# An antibody Fv against a cold-shock domain protein

The starting design is an antibody Fv whose heavy chain (HC) and light chain (LC) sit together over the N-terminal segment of a CSD domain-containing protein from Alcaligenaceae. All structures and binding effects described here are computed predictions rather than experimental measurements.

Target sequence: MQRRYRMNDVGVIKVIDSLKGFGFITPTKGREVFFHASDCSVGILELRIGDMVRFRIAGEGKRRRAVSVNPIEVI

Starting design: VH: QITLKESGPTLVKPTQTLTLTCTVSGFSLTKYDVHWIRQPPGKALEWLGVIFIDGDKRYNAAFMSRLTITKDNSKNQVVLTMNNMDPVDTATYYCARTNIKSNGLDYWGQGTLVTVSS VL: DIQMTQSPSSLSASVGDRVTITCKASQDISNWLAWYQQKPGKAPKLLIYDATTRHTGVPDRFSGSGYGTDFTFTISSLQPEDIATYFCQQAYSGPLTFGQGTKLEIK

In silico complex, binder last:
Amino acid sequence: MQRRYRMNDVGVIKVIDSLKGFGFITPTKGREVFFHASDCSVGILELRIGDMVRFRIAGEGKRRRAVSVNPIEVI
Amino acid sequence: QITLKESGPTLVKPTQTLTLTCTVSGFSLTKYDVHWIRQPPGKALEWLGVIFIDGDKRYNAAFMSRLTITKDNSKNQVVLTMNNMDPVDTATYYCARTNIKSNGLDYWGQGTLVTVSS
Amino acid sequence: DIQMTQSPSSLSASVGDRVTITCKASQDISNWLAWYQQKPGKAPKLLIYDATTRHTGVPDRFSGSGYGTDFTFTISSLQPEDIATYFCQQAYSGPLTFGQGTKLEIK
């Protein structure tokens, strides 16, 4: 918890593999990030390519992934 | 209307523990992160920490050993606890929420001045 | 930690003047930069986020520019009610950090 950490990011789901349980998000800023179905607030079958999501980046290098992946509801 | 309001003691003696409550209205703590920031009189803003929508927390390393942030989503409350207060901790304490599409702090409470003095 | 160096520390200008404040990050923060206005005894008020986007209800005379490490905040025509201290803040990574502020006064 002492290392520098990213705050929330926003992006668009570009890849979903529902069978293998993963996908990729293209952030509004930065490079694509992998996510696993276990890190989504909803079931992966409820997500669609093109969905806008909020997430945090965890890990570095090969372990870099999106966690706390949540679809955004416009308020 | 979106509001945040800090409440708690305004005078604390050195070594005592400060507990402040941020009560929010007009938005859900399940959808917005809440931050604590303080400002010593005449000085710059100093970020203390954040509690994310999923309950995960991050603290400024300078305060990490004595700082705790918790929340109760159903009560619309975020609680700051800071142990071992010192006169240098005298400041106005704010809670603020994150803009949903950015990490800018779009709504702030009015702040509460906490004085730490013998 | 990402350091935010703001300049100038104070500024005196006349009503109608163009005012420019700069902010430099110690490392690349993309466009994750916010600008705040703080009047005495009040909480900060968000003016600009994502370096260039005005927050809802913020007048057109306030603008921001920059990307990466170098950012600029501009008031195109200073009004009497713009007397305040202005802060930049990086919103890229924790710990979130603020500039030391620029106190703006009317001549």
């Amino acid at each position: 918890m002492q290392r520098r950490y990213r705050m929330n990011d926003v992006g668009v789901i570009k890849v979903i593999d529902s069978l293998k349980g993963f996908g990729f998000i293209t952030p509004t800023k930065g490079r694509e990030v992998f996510f696993h179905a276990s890190d989504c607030s909803v079931g992966i079958l409820e997500l669609r390519i093109g969905d806008m999501v909020r997430f945090r980046i965890a890990g570095e290098g090969k372990r870099r992934r999106a966690v706390s992946v949540n679809p955004i509801e416009v308020i | 209307q979106i509001t945040l309001k800090e409440s708690g003691p305004t005078l604390v003696k050195p070594t005592q523990t400060l507990t402040l409550t941020c009560t929010v209205s007009g938005f859900s703590l399940t959808k917005y992160d809440v931050h604590w920031i303080r400002q010593p009189p005449g000085k710059a803003l100093e970020w203390l920490g954040v509690i994310f929508i999923d309950g995960d927390k991050r603290y400024n390393a300078a305060f990490m050993s004595r700082l705790t942030i918790t929340k109760d989503n159903s009560k619309n409350q975020v609680v700051l606890t800071m142990n071992n207060m010192d006169p240098v901790d005298t400041a106005t304490y704010y809670c603020a929420r994150t803009n949903i599409k950015s990490n800018g702090l779009d709504y702030w409470g009015q702040g509460t001045l906490v004085t730490v003095s013998s | 930690d990402i350091q935010m160096t703001q300049s100038p520390s104070s500024l005196s200008a006349s009503v109608g003047d163009r005012v420019t404040i700069t902010c430099k990050a110690s490392q690349d923060i993309s466009n994750w930069l916010a600008w705040y206005q703080q009047k005495p005894g009040k909480a900060p008020k968000l003016l600009i986020y994502d370096a260039t986007t005005r927050h809802t209800g913020v007048p057109d005379r306030f603008s921001g520019s920059g990307y990466g490490t170098d950012f600029t905040f501009t008031i195109s025509s200073l009004q009497p009610e713009d007397i305040a201290t202005y802060f930049c803040q990086q919103a890229y990574s924790g710990p979130l950090t603020f500039g030391q502020g620029t106190k703006l006064e009317i001549k």

Numbering runs sequentially along each chain instead of following an antibody scheme. Binder residues carry HC or LC.

Target Y5 and M7 lie between the two chains, with M7 resting against HC W47, HC F52 and LC L96. Around them, opposite charges pair up: HC D33 with target R54, HC D54 and HC D56 with target R56, HC K31 with target E73, and LC D50 with target K29. Each step mutates the parent, meaning the best design so far.

## Around target R54 and the light-chain loops

Step 1 combines HC I53H with LC L96F, and the variant ranks worse than the parent. In the parent, HC I53 lies against target N70 and LC L96 against target M7. The variant cannot be placed reliably on the target, so its contacts offer no explanation, and neither mutation can be singled out.

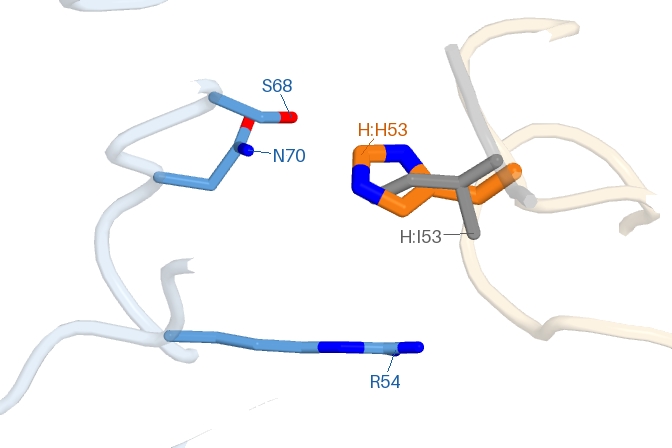
HC I53H, overlaid on the parent's pose near target R54, S68 and N70, with the old side chain gray, the new one orange and target residues blue. The close-ups each come from a single predicted structure, whose polar contacts are dashed; a bond that most other predictions lack is treated as absent in the text.

Step 2 makes HC D33Q and LC D50A, which together are predicted to impair binding severely. HC D33 normally pairs with target R54 and hydrogen-bonds to target N8, while LC D50 pairs with target K29. The new pose is uncertain, but removing negative charges that face basic residues is a plausible cause.

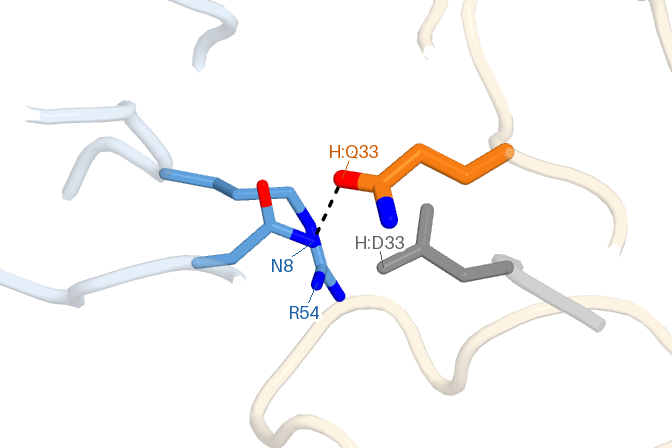
HC D33Q beside target N8 and R54.

In step 3, LC W32Y is predicted to improve binding. The tryptophan in CDR-L1 rests against target D9 and K29. Tyrosine preserves that packing and adds hydrogen bonds to target R6 and D9, while LC Y92 gains a backbone hydrogen bond to target R6. A ring tipped with a hydroxyl, which can both donate and accept hydrogen bonds, probably suits this charged patch. The variant becomes the parent.

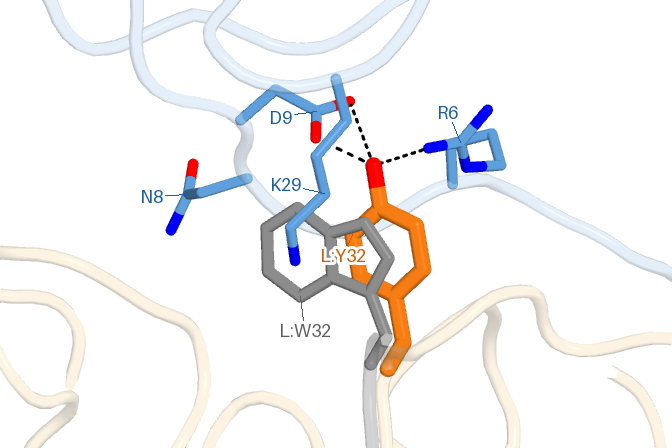
LC W32Y among target R6, N8, D9 and K29.

Step 4 introduces HC D33A, and the design ranks far worse. Alanine can form neither the salt bridge to target R54 nor the side-chain hydrogen bond to target N8. No dependable pose emerges, but this single mutation shows that the aspartate matters even with LC D50 intact.

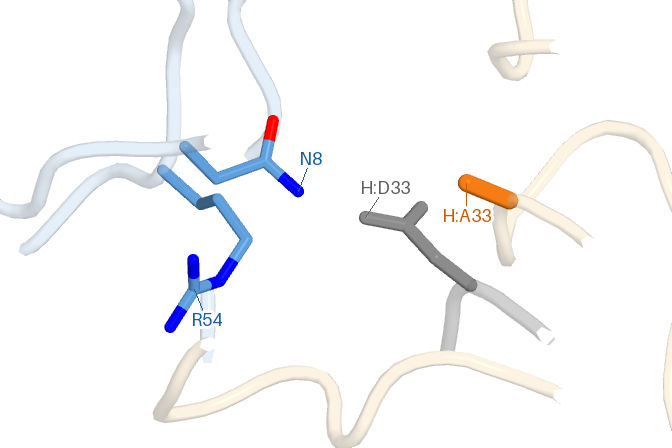
HC D33A with target N8 and R54.

Step 5, LC Q27W, leaves predicted binding essentially unchanged. The parent's glutamine only grazes target R4, whereas tryptophan packs against it, as does LC I2. Elsewhere, HC K31 loses its backbone hydrogen bond to target R54. The gains and the loss may offset each other, and the glutamine stays.

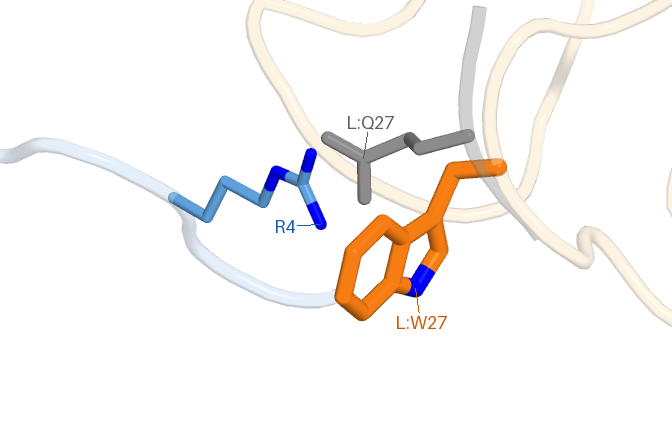
LC Q27W next to target R4.

## The heavy-chain loops at target N8, R54 and N70

With HC I53Y, the design in step 6 is predicted to bind more tightly. Isoleucine packs only against target N70. Tyrosine also reaches target R54 and hydrogen-bonds to the backbone of target S68, and HC I100 now lies against target R54 too. This broader coverage appears to outweigh the loss of the HC D33 salt bridge, and the mutation is carried forward.

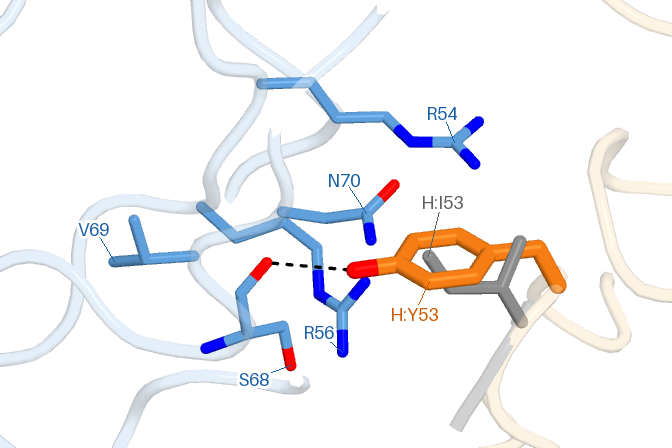
HC I53Y near target R54, S68 and N70.

Step 7 pairs HC Y32L with HC T98L and is predicted to stabilize the complex. HC position 32 scarcely meets target R54 with either side chain. At HC position 98, a threonine with no persistent contact gives way to a leucine that packs against target N8.

The surroundings also shift. HC D33 regains its salt bridge but loses its hydrogen bond to target N8, and HC H35 replaces HC N103 against target M7. HC Y53 gains packing against target S68, while HC Y59 loses a backbone hydrogen bond to target Y5. Better filling of the interface may explain the gain, though the two mutations' shares cannot be separated. Both enter the parent.

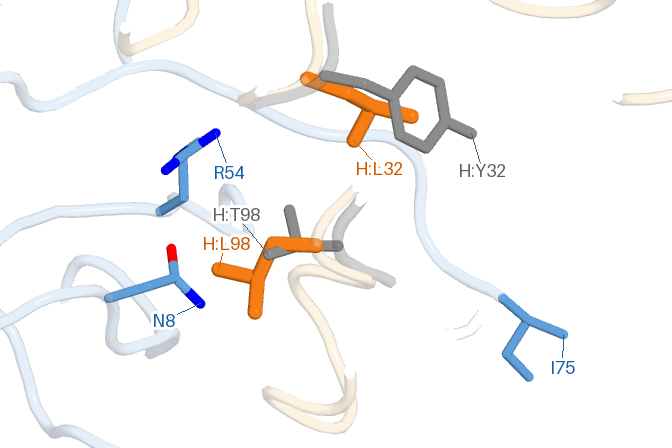
HC Y32L and HC T98L with target N8, R54 and I75.

Step 8, HC Y53N, ranks about level with the parent. Asparagine gives up the contacts with target S68 and N70, but it still packs against target R54 and now hydrogen-bonds to it, while HC K31 loses its backbone bond to that arginine. A small polar residue can apparently stand in for the ring if it engages target R54. The tyrosine is retained.

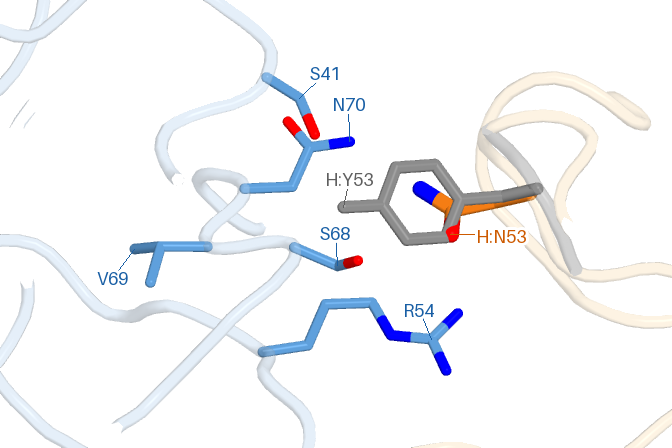
HC Y53N near target R54, S68 and N70.

In step 9, HC L32I makes no appreciable difference to the ranking. Both isomers merely brush target R54, which suggests that this side chain contributes little directly. HC H35 loses its packing against target M7, and HC I100 against target N8, without evident cost. The leucine stays.

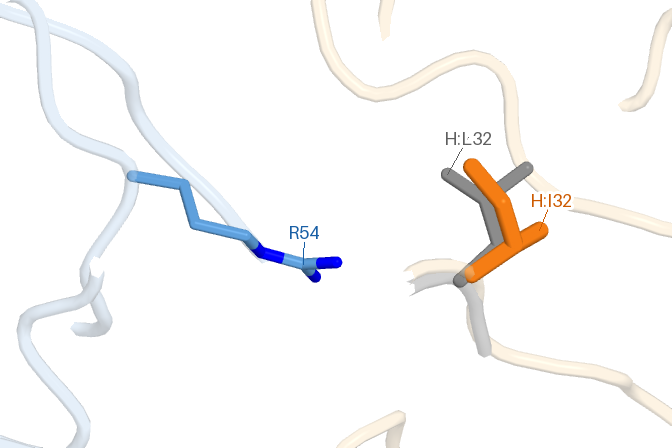
HC L32I beside target R54.

## CDR-H2 and its neighbours along target Y5, M7 and R54

Step 10 combines HC F52Y with LC D50P and is predicted to destabilize the complex greatly. In the parent, HC F52 lies against target M7 and R56, and LC D50 pairs with target K29. Proline removes that charge and may distort CDR-L2, while the added hydroxyl may be hard to accommodate. Without a trustworthy pose, the cause remains unresolved.

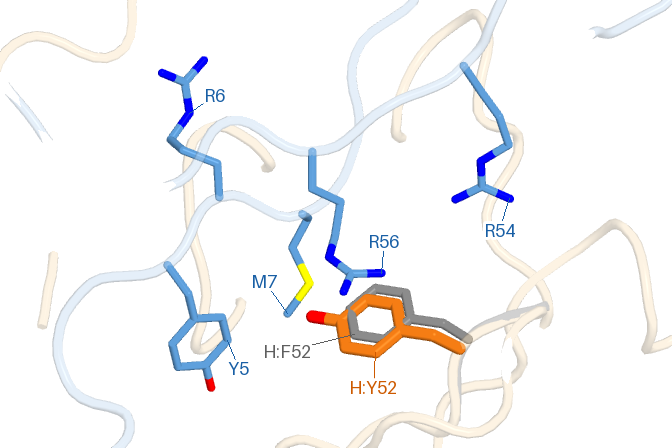
HC F52Y, overlaid on the parent's pose near target Y5, M7 and R56.

Step 11 makes HC R58N and HC I100F, and the variant ranks far worse. HC R58 packs against target Y5, whereas asparagine instead hydrogen-bonds to the backbone of target R3. HC F100 keeps the backbone bond to target N8 and the packing against target R54 and I72, but no longer packs against N8. HC F52 picks up target Y5, yet HC W47, HC H35 and HC Y53 lose packing against target Y5, M7 and S68, respectively. Either mutation could be responsible.

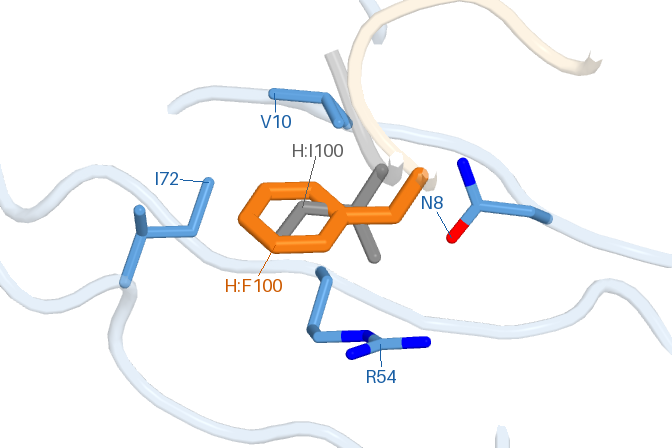
HC I100F among target N8, V10, R54 and I72.

Step 12 makes HC R58N alone, which is predicted to diminish binding sharply. Asparagine only skims target Q2, R3 and Y5. LC Y32 and LC Y92 lose hydrogen bonds to target R6, and HC Y53 again loses packing against target S68. Arginine's long side chain probably supports target Y5 well enough to outweigh the like charge of nearby target R56. Since this mutation suffices for a large loss, the separate effect of HC I100F remains unknown.

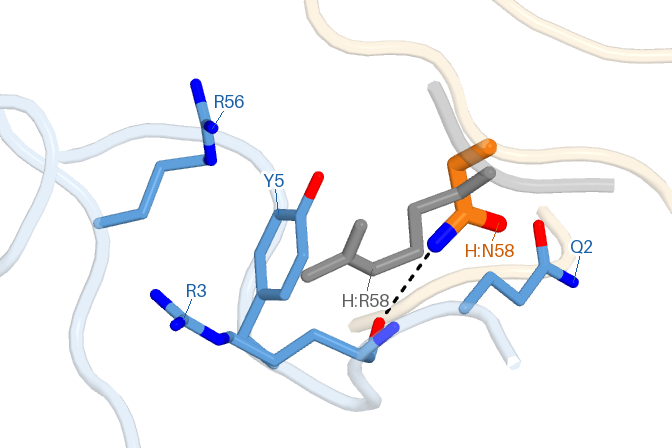
HC R58N with target Q2, R3, Y5 and R56.

In step 13, the HC Y53V variant is predicted to bind much more weakly. Valine hardly reaches target R54 and N70 and makes no contact with target S68, and HC K31 loses its backbone bond to target R54. Size alone is an unlikely explanation, because asparagine is tolerated. Valine and isoleucine, both nonpolar and branched close to the backbone, seem to share an inability to engage target R54.

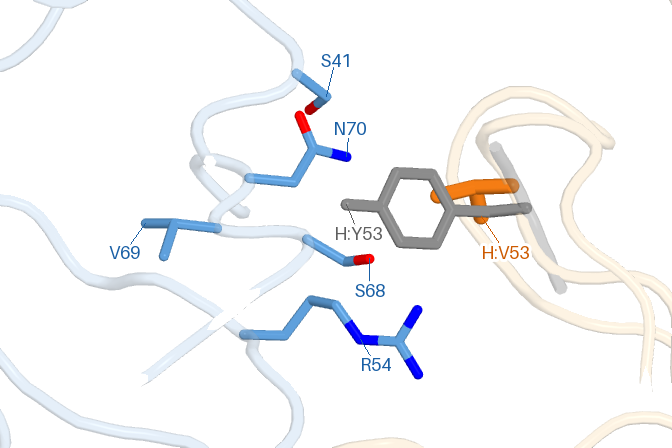
HC Y53V near target R54, S68 and N70.

Step 14 joins HC F52W with HC Y53F, a pair predicted to boost binding. Tryptophan keeps the packing against target M7 and R56, extends to target Y5, and hydrogen-bonds to the backbone of target M7. HC F53 still covers target R54, S68 and N70, though the hydrogen bond to S68 is gone. The indole's larger surface and NH donor plausibly supply the gain, but neither mutation is tested alone. Both are carried forward.

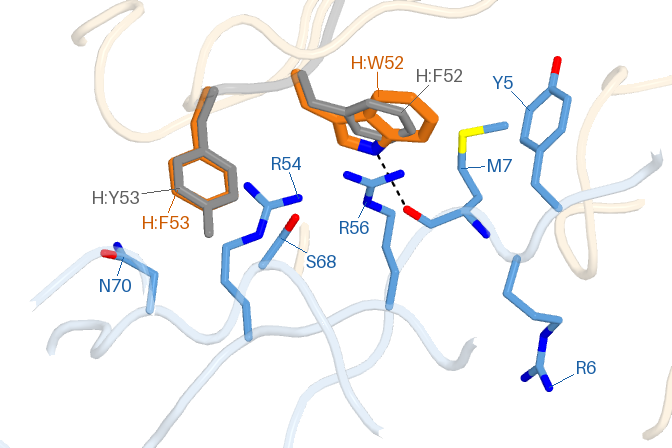
HC F52W and HC Y53F with target Y5, M7, R54, R56, S68 and N70.

Step 15 makes HC W52F and HC R58D, and the design ranks worse. Phenylalanine gives up the contact with target Y5 and the bond to the target M7 backbone. Aspartate removes the like charge near target R56, but it too leaves target Y5 and only grazes M7. HC W47 also loses target Y5, LC Q27 loses a hydrogen bond to target R4, and LC Y92 trades a backbone bond to target R6 for one to M7. Uncovering target Y5 is a likely cause, and the parent stands.

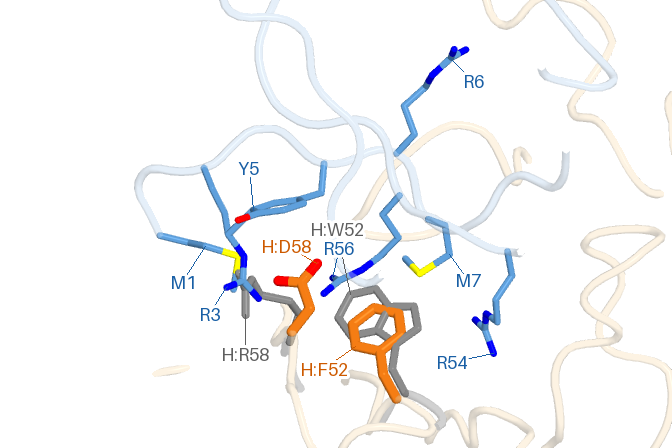
HC W52F and HC R58D near target Y5, M7 and R56.

## The whole interface

The best design is that of step 14, which ranks far better than the start and has a confidently predicted interface. Relative to the start, it carries HC Y32L, HC F52W, HC I53F, HC T98L and LC W32Y.

Final design: VH: QITLKESGPTLVKPTQTLTLTCTVSGFSLTKLDVHWIRQPPGKALEWLGVIWFDGDKRYNAAFMSRLTITKDNSKNQVVLTMNNMDPVDTATYYCARLNIKSNGLDYWGQGTLVTVSS VL: DIQMTQSPSSLSASVGDRVTITCKASQDISNYLAWYQQKPGKAPKLLIYDATTRHTGVPDRFSGSGYGTDFTFTISSLQPEDIATYFCQQAYSGPLTFGQGTKLEIK

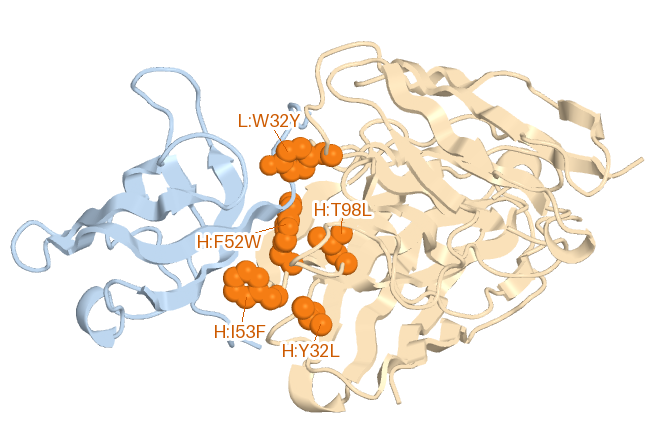
The final complex, with the target pale blue, the binder pale orange and the side chains that differ from the start as orange spheres.

The predictions favor a binder that surrounds target Y5 and M7 with large side chains, notably HC W52 and HC R58, supported by HC W47, HC H35 and LC L96. At HC position 53 they favor a residue that engages target R54, whether tyrosine, phenylalanine alongside HC W52, or asparagine. They prefer tyrosine at LC position 32, where it hydrogen-bonds to target R6 and D9, and the leucine pair at HC positions 32 and 98, the latter packing against target N8.

Acidic partners for target R54 and K29 are also favored, with direct evidence for HC D33 and only paired mutations to support LC D50. The changes to avoid are neutralizing those aspartates, shortening HC R58, and placing valine or isoleucine at HC position 53.